Our target is a DUF3343 domain-containing protein from Helicobacter.

Its sequence is: MIKGYVLVFTTSSAFESEAILKDLGITIKLVPTPREFSSDCGISVYFEASKEEFDIIPNALNSAKIEYEIKKI

Our starting nanobody, numbered sequentially along the chain, is: QVQLQESGGGLVQAGGSLRLSCAGSGRTGSIILIAWFRQAPGKEREFVSSIQFGPDPIVYRDSVKGRFTIARDNAANAVYLQMNSLKPEDTAVYYCAAKLPGATGFYWGQGTQVTVSS

Modelled complex:
């Protein structure tokens, strides 16, 4: 199980990322960005994913042309 | 509960084409997404493409975009991966996988070997 955050640069990208990952059936939650991470946006998408689910995340976000950073924990 | 069977693999020369099929049986009505993954010898399994059951989207790994096309045939209860302009680096066992709502894992097919000779 891989846990982490999708960090984004705008609020609209946070909501769009949430919708994309939710539609993929990945366990997610929209949360305040943890203070230890640098981000232009105060909202991030927390996720819990299998290794295979995780491999889809960057491909799906890239396909939607979202600017993001992924931080695994 | 859900069974998947891949077919269509084989040996092909570089530049050639193959069409993989993923036929589903069992309780397939709840599937939200079908994905193709591949695994080359000595490498980790990697995502290739996915199609959601519903209004889009289709997702491709960048390295196959423009060469591979994923499509769904609801009447046949099947998903296809058309692979064109094949390269030796596409050589792998290709797996189809189904995701159901609320599950963190996938139901996997047995895999089909694709070998692209130079």
């Amino acid at each position: 199980m891989i846990k982490g955050y999708v960090l984004v640069f705008t609020t609209s990208s946070a909501f769009e990322s949430e919708a994309i990952l939710k539609d993929l059936g990945i366990t997610i939650k929209l949360v305040p960005t943890p203070r230890e991470f640098s981000s232009d946006c105060g909202i991030s998408v927390y996720f819990e994913a299998s290794k295979e689910e995780f491999d889809i995340i960057p491909n799906a976000l890239n396909s939607a042309k979202i600017e993001y950073e992924i931080k695994k924990i | 509960q859900v069974q998947l069977q891949e077919s269509g693999g084989g040996l092909v020369q570089a530049g050639g084409s193959l069409r993989l099929s993923c036929a589903g049986s069992g309780r397939t009505g709840s599937i939200i997404l079908i994905a193709w993954f591949r695994q080359a010898p000595g490498k980790e399994r990697e995502f290739v493409s996915s199609i959601q059951f519903g209004p889009d989207p289709i997702v491709y790994r960048d390295s196959v975009k423009g060469r591979f096309t994923i499509a769904r045939d609801n009447a046949a209860n099947a998903v296809y991966l058309q692979m064109n302009s094949l390269k030796p680096e596409d050589t792998a066992v290709y797996y189809c996988a189904a995701k159901l709502p609320g599950a963190t894992g996938f139901y996997w097919g047995q895999g089909t070997q694709v070998t692209v000779s130079s």

Everything said here about binding is inferred from computed structures, and nothing has been measured.

## Variant 1: L33R

We begin with L33R in the binder's CDR1, and predicted affinity falls sharply. Leucine rests against target Leu24. Arginine keeps that contact and adds a hydrogen bond to the backbone of target Asp23, while binder Lys99 stops packing against target Glu53. Perhaps fitting a long, charged side chain beside a hydrophobic residue costs more than the bond repays. We keep leucine.

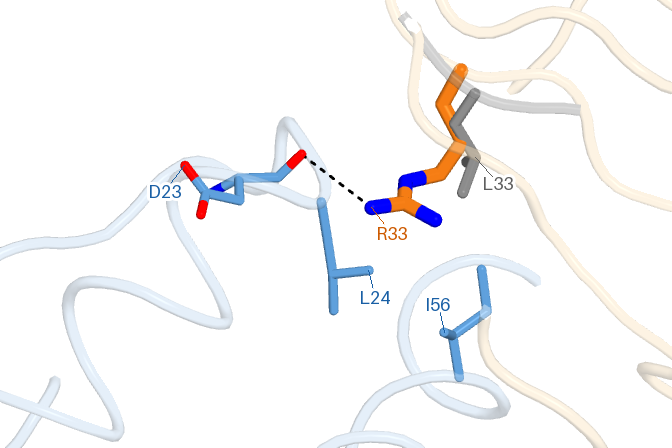
L33R is shown beside target Asp23, Leu24 and Ile56, with the old side chain gray, the new one orange and target residues blue. These views use one predicted model apiece and draw its polar contacts as dashes; the text follows the consensus of the predictions, so the two can differ.

## Variant 2: I58P

Next comes I58P in CDR2, and predicted affinity increases. Isoleucine only grazes target Ser63, and proline makes no lasting contact, so the contacts don't explain the gain. Proline restricts the backbone and may help set the loop's shape. This becomes the best design so far.

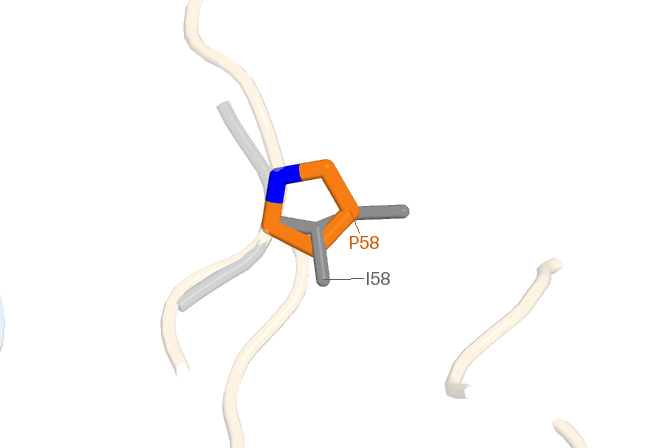
I58P is shown with no target residue near enough to draw.

## Variant 3: S50T

Adding S50T, also in CDR2, is favored by the calculation. Serine brushes target Ile56, and threonine, with its extra methyl group, brushes target Leu24 too. It may fill a little hydrophobic space, though these contacts are light and others are lost in CDR3. We carry Thr50 forward with Pro58.

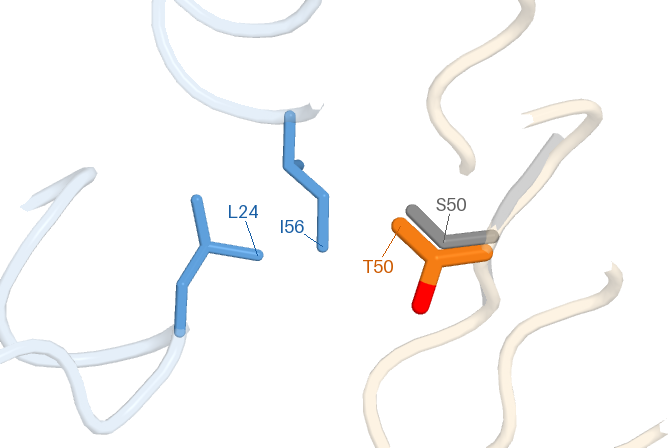
S50T appears with target Leu24 and Ile56.

## Variant 4: D56T

With D56T in CDR2, predicted affinity stays about level. Binder Asp56 sits near target Asp23, negative against negative. Threonine removes that pairing, hydrogen-bonds to Asp23 and packs against target Ile20. That looks like better chemistry, and the contacts don't tell us why it brings no gain. Aspartate stays.

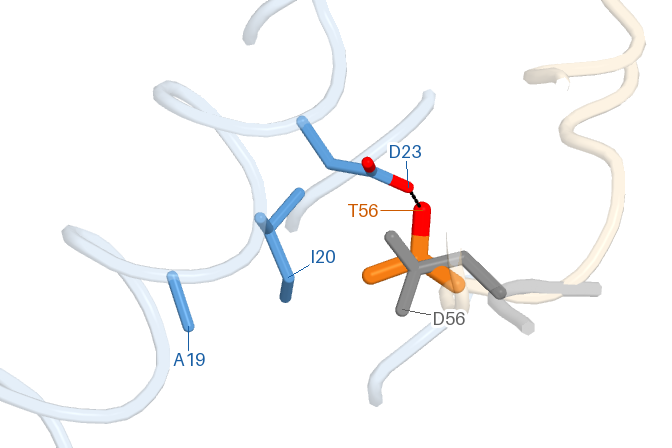
D56T appears with target Ala19, Ile20 and Asp23.

## Variant 5: Q52T

Q52T, in the same loop, leaves predicted affinity essentially unchanged. Glutamine lies against target Leu24, whereas the shorter threonine only skims it and neighboring Asp23. Glutamine's packing therefore seems to contribute little here. We don't adopt the mutation.

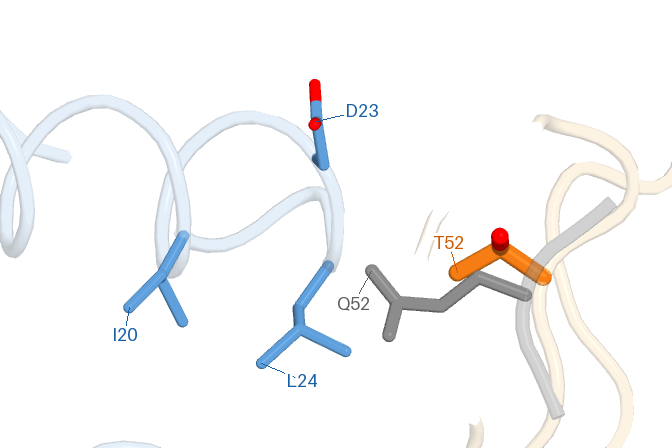
Q52T is drawn beside target Ile20, Asp23 and Leu24.

## Variant 6: L33R/V59P/A103P/F106H

Now we change all three CDRs with L33R/V59P/A103P/F106H, which the calculation strongly disfavors. Binder Arg33 gains a salt bridge to target Glu53 and a hydrogen bond to the backbone of target Leu24. But Pro59 in CDR2 loses target Asn59. In CDR3, Pro103 gives up alanine's faint contacts, and His106 loses target Glu52, as does the salt bridge from binder Arg45. We can't divide the blame, although L33R was already costly alone.

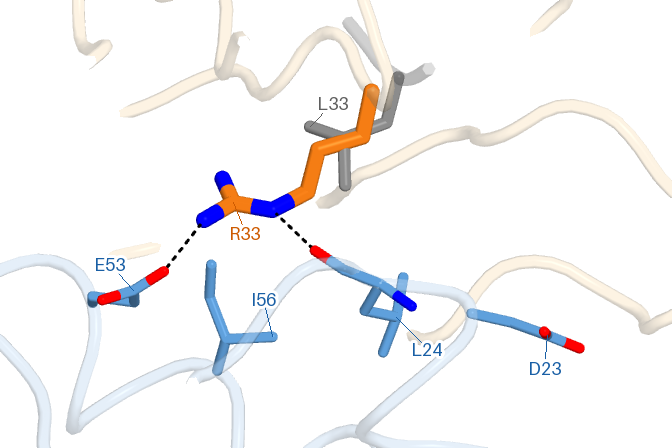
L33R is drawn with target Asp23, Leu24, Glu53 and Ile56.

## Variant 7: I32R/D56G/T104I/F106I

For I32R/D56G/T104I/F106I, predicted affinity decreases steeply. Beforehand, binder Ile32 and Thr104 touch the target only lightly, Asp56 meets target Asp23, and Phe106 lies across target Glu52 and Glu53. Afterward, the binder can't be placed reliably, so we have no new contacts to read. Losing the aromatic ring is one suspect among several.

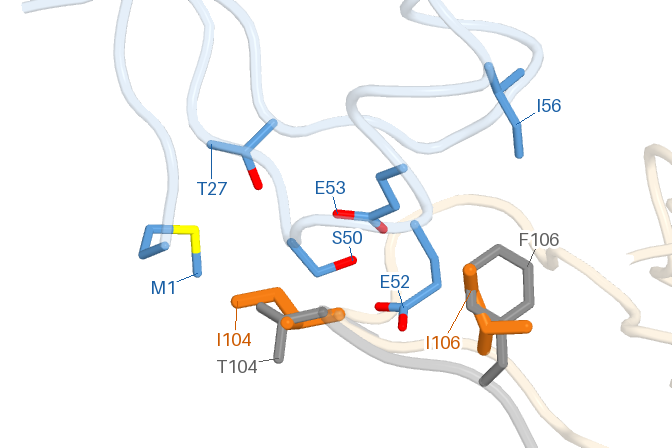
F106I and T104I appear with target Met1, Thr27, Ser50, Glu52, Glu53 and Ile56.

## Variant 8: I32V/D56Y/A103D/F106I

The combination I32V/D56Y/A103D/F106I is heavily disfavored by the calculation. Again, no dependable binding arrangement emerges. The binder loses its Phe106 ring, and Ala103, which sat lightly against target Gly25 and Glu53, becomes acidic. Repulsion from that glutamate is plausible, but this variant doesn't isolate it.

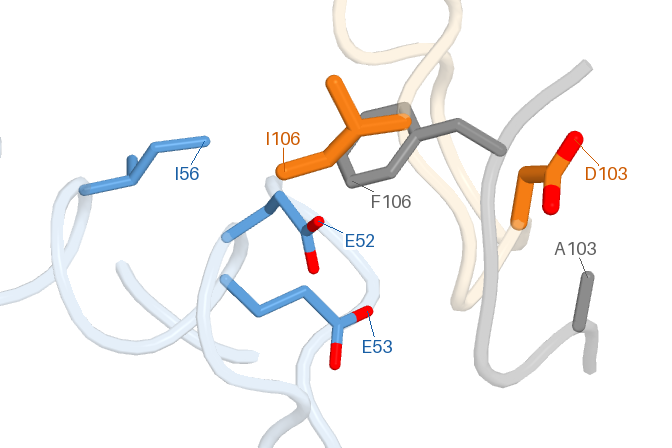
F106I and A103D are shown with target Glu52, Glu53 and Ile56.

## Variant 9: V59H

Take a single mutation in CDR2, V59H, and predicted affinity falls a long way. Valine packs against Asn59 and Ala60 on a target helix, while histidine holds on to only Ala60. Proline lost the same contact in variant 6, which suggests that valine's compact, branched shape fits this stretch of helix particularly well.

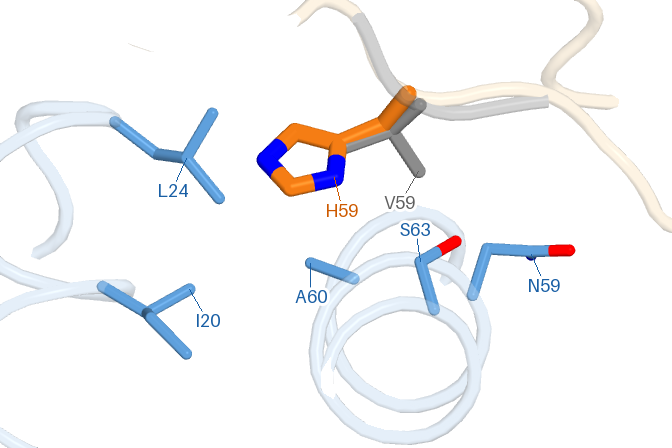
V59H appears with target Ile20, Leu24, Asn59, Ala60 and Ser63.

## Variant 10: I32D/L33I/T50S/D56Y

I32D/L33I/T50S/D56Y brings a large decrease in predicted affinity. Binder Tyr56 spreads over target Ala19, Ile20 and Asp23, and binder Ile33 still meets target Leu24. However, the binder's Asp32 and Ser50 lose the light contacts their predecessors made. Undoing the favored S50T may contribute, as may putting an acid where isoleucine brushed target Asp23 and Leu24.

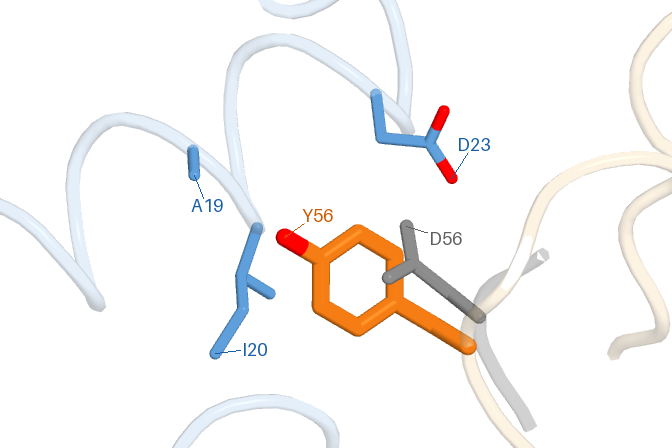
D56Y is drawn beside target Ala19, Ile20 and Asp23.

## Variant 11: F106L

With F106L alone in CDR3, predicted affinity decreases. Phenylalanine covers target Glu52 and Glu53, but leucine reaches only Glu53, and the salt bridge from binder Arg45 to target Glu52 disappears. Remember that glutamate has a hydrocarbon stem beneath its charge. A broad ring probably covers those stems better than leucine does, and we keep phenylalanine.

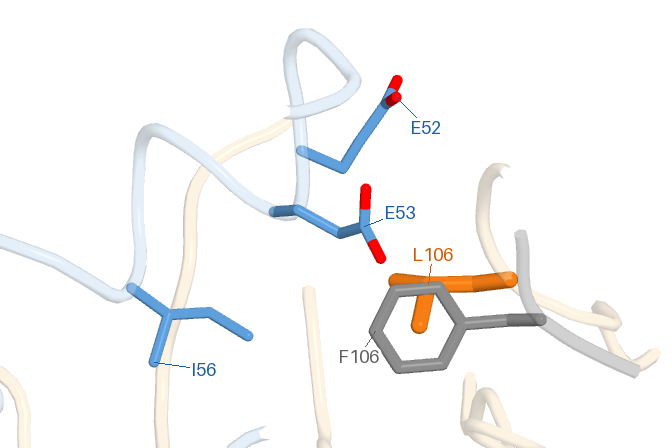
F106L is shown beside target Glu52, Glu53 and Ile56.

## Variant 12: F106H

At the same position, F106H is strongly disfavored by the calculation. Where phenylalanine lay across the target's glutamates, we now have no trustworthy model of the complex. Histidine is aromatic, but smaller and more polar. Since leucine costs less, hydrophobic character seems to matter more here than simply having a ring.

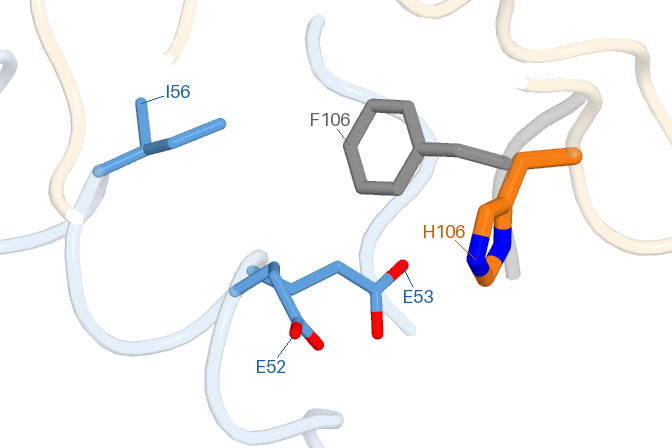
F106H is laid onto the earlier design's pose, with target Glu52, Glu53 and Ile56.

## Variant 13: P58S

Back in CDR2, predicted affinity holds roughly steady with P58S. Proline and serine both make at most glancing contact with target Ser63. This qualifies our idea about proline's rigidity: the earlier gain may owe more to removing isoleucine. Proline remains in the best design so far.

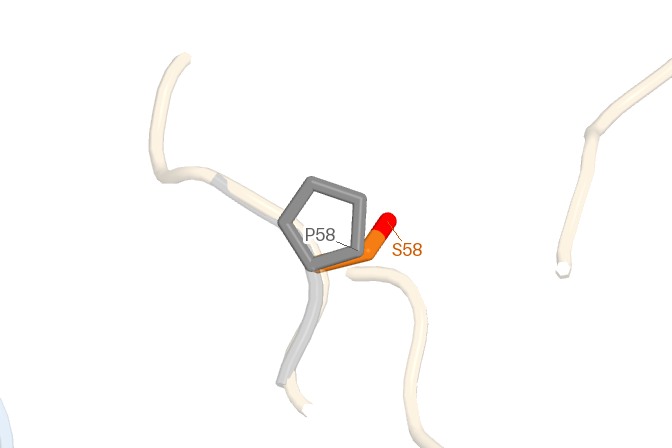
P58S appears with no target residue close enough to draw.

## Variant 14: L33F/P58S/A103D/F106D

Predicted affinity falls steeply with L33F/P58S/A103D/F106D. The binder's placement becomes uncertain, so we reason from the old contacts. A bulkier residue replaces the leucine against target Leu24, and both new aspartates occupy positions that faced target Glu53. Crowding and charge repulsion are likelier causes than P58S, which was neutral alone.

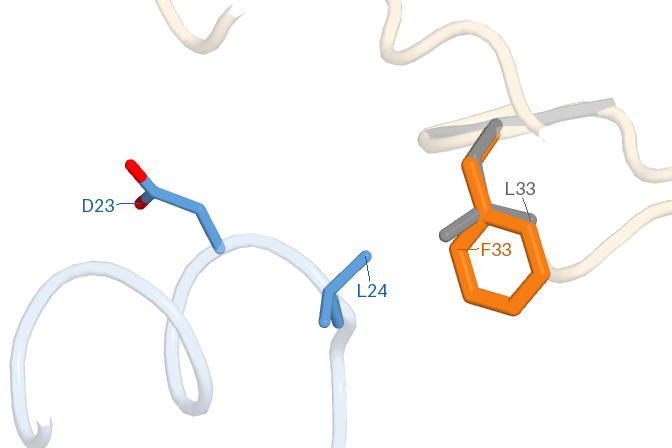
L33F is overlaid on the earlier design's pose, beside target Asp23 and Leu24.

## Variant 15: I32V/L33I/T50V/K99Q

When we make I32V/L33I/T50V/K99Q, predicted affinity decreases greatly. No convincing complex is modelled. The first three mutations change size only modestly, around target Leu24. The fourth, in CDR3, removes the charge from Lys99, which packed against target Leu24 and Gly25 and formed a salt bridge with target Glu53. Losing that bridge is a reasonable explanation, though it isn't tested alone.

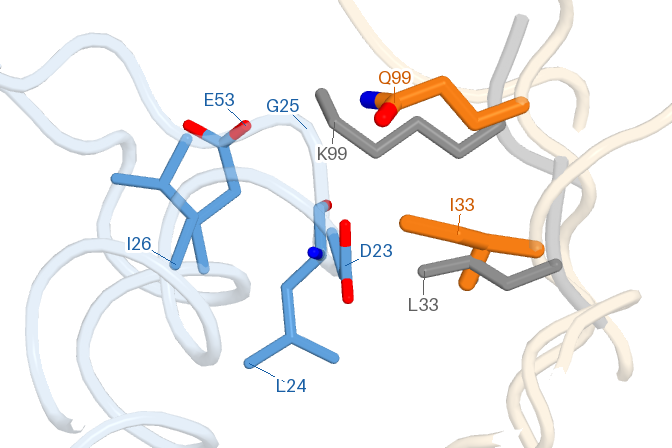
K99Q and L33I are laid onto the earlier design's pose, with target Asp23, Leu24, Gly25, Ile26 and Glu53.

## Variant 16: L33T/Q52V/T104I/F106L

With L33T/Q52V/T104I/F106L, predicted affinity rises. Binder Thr33 keeps the packing against target Leu24 and hydrogen-bonds to its backbone. Binder Val52 meets target Asp23 as well as Leu24. In CDR3, where Thr104 made only passing contact, isoleucine settles against target Met1, Glu48, Ala49 and Ser50. Target Glu53 also gains packing from binder Lys99 and a backbone hydrogen bond from binder Gly105, while binder Ile32 closes onto target Gly25.

Notice that binder Leu106 still reaches only target Glu53. That mutation was disfavored alone, so the others presumably compensate, but none can claim the credit individually. We carry all four forward.

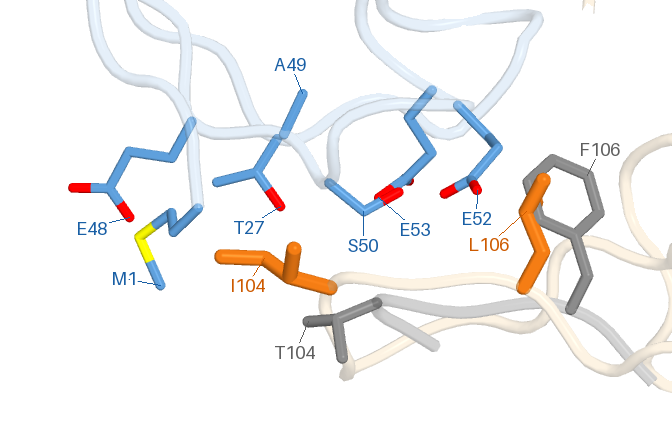
T104I and F106L appear with target Met1, Thr27, Glu48, Ala49, Ser50, Glu52 and Glu53.

## Variant 17: I32V/P58E/K99E/I104V

On that background, the calculation strongly disfavors I32V/P58E/K99E/I104V. It finds no reliable placement for the binder. The valines shorten side chains that packed against target Gly25 and the patch around target Met1, and binder Glu58 adds charge at the interface's edge. K99E turns the salt-bridge partner of target Glu53 into another acid, a likely but unproven cause of the loss.

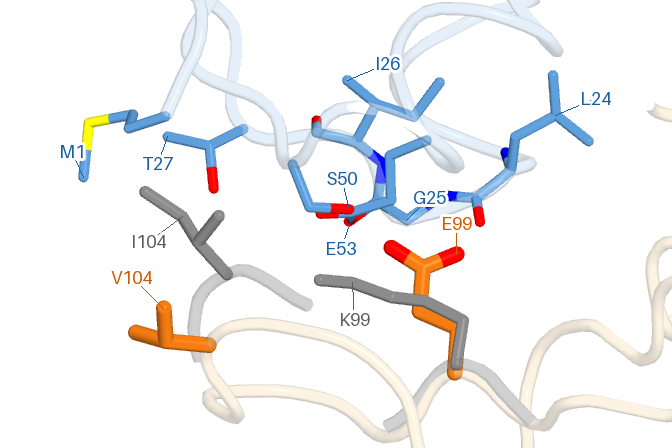
I104V and K99E are overlaid on the earlier design's pose, with target Met1, Leu24, Gly25, Ile26, Thr27, Ser50 and Glu53.

## What the predictions favor

The best design overall is variant 16, carrying L33T/S50T/Q52V/I58P/T104I/F106L. Its predicted affinity is far above that of the starting nanobody, and its interface is modelled with confidence.

Its sequence is: QVQLQESGGGLVQAGGSLRLSCAGSGRTGSIITIAWFRQAPGKEREFVSTIVFGPDPPVYRDSVKGRFTIARDNAANAVYLQMNSLKPEDTAVYYCAAKLPGAIGLYWGQGTQVTVSS

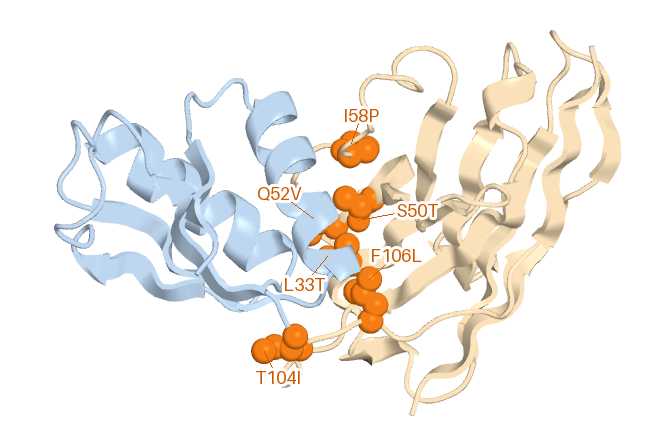
The whole final complex shows the target in pale blue, the binder in pale orange and side chains that differ from the start as orange spheres.

So what does this target want? Much of the modelled interface lies along the target helix from Lys51 to Ala60. The binder's framework aromatics, Phe37, Phe47 and Trp108, together cover target Glu52, Asp55, Ile56 and Asn59, and binder Glu44 pairs with target Lys51. None of these framework residues is varied, so we infer their roles from contacts alone. Along the same helix, the predictions favor compact valine at binder position 59 and a hydrophobic residue at 106, where phenylalanine beats leucine in the direct comparison. They also appear to favor a positive lysine at 99, facing target Glu53.

Around target Leu24, the favored design uses small, branched side chains: Thr33, Thr50 and Val52. Its hydrophobic Ile104 extends the interface toward target Met1, though the choices at 33, 52 and 104 are supported only as a group. Binder position 56 tolerates aspartate or threonine, and 58 proline or serine.

The predictions argue against arginine at binder position 33 and histidine at 59 or 106. Less directly, they warn against removing Lys99 or placing acids in CDR3 opposite target Glu52 and Glu53.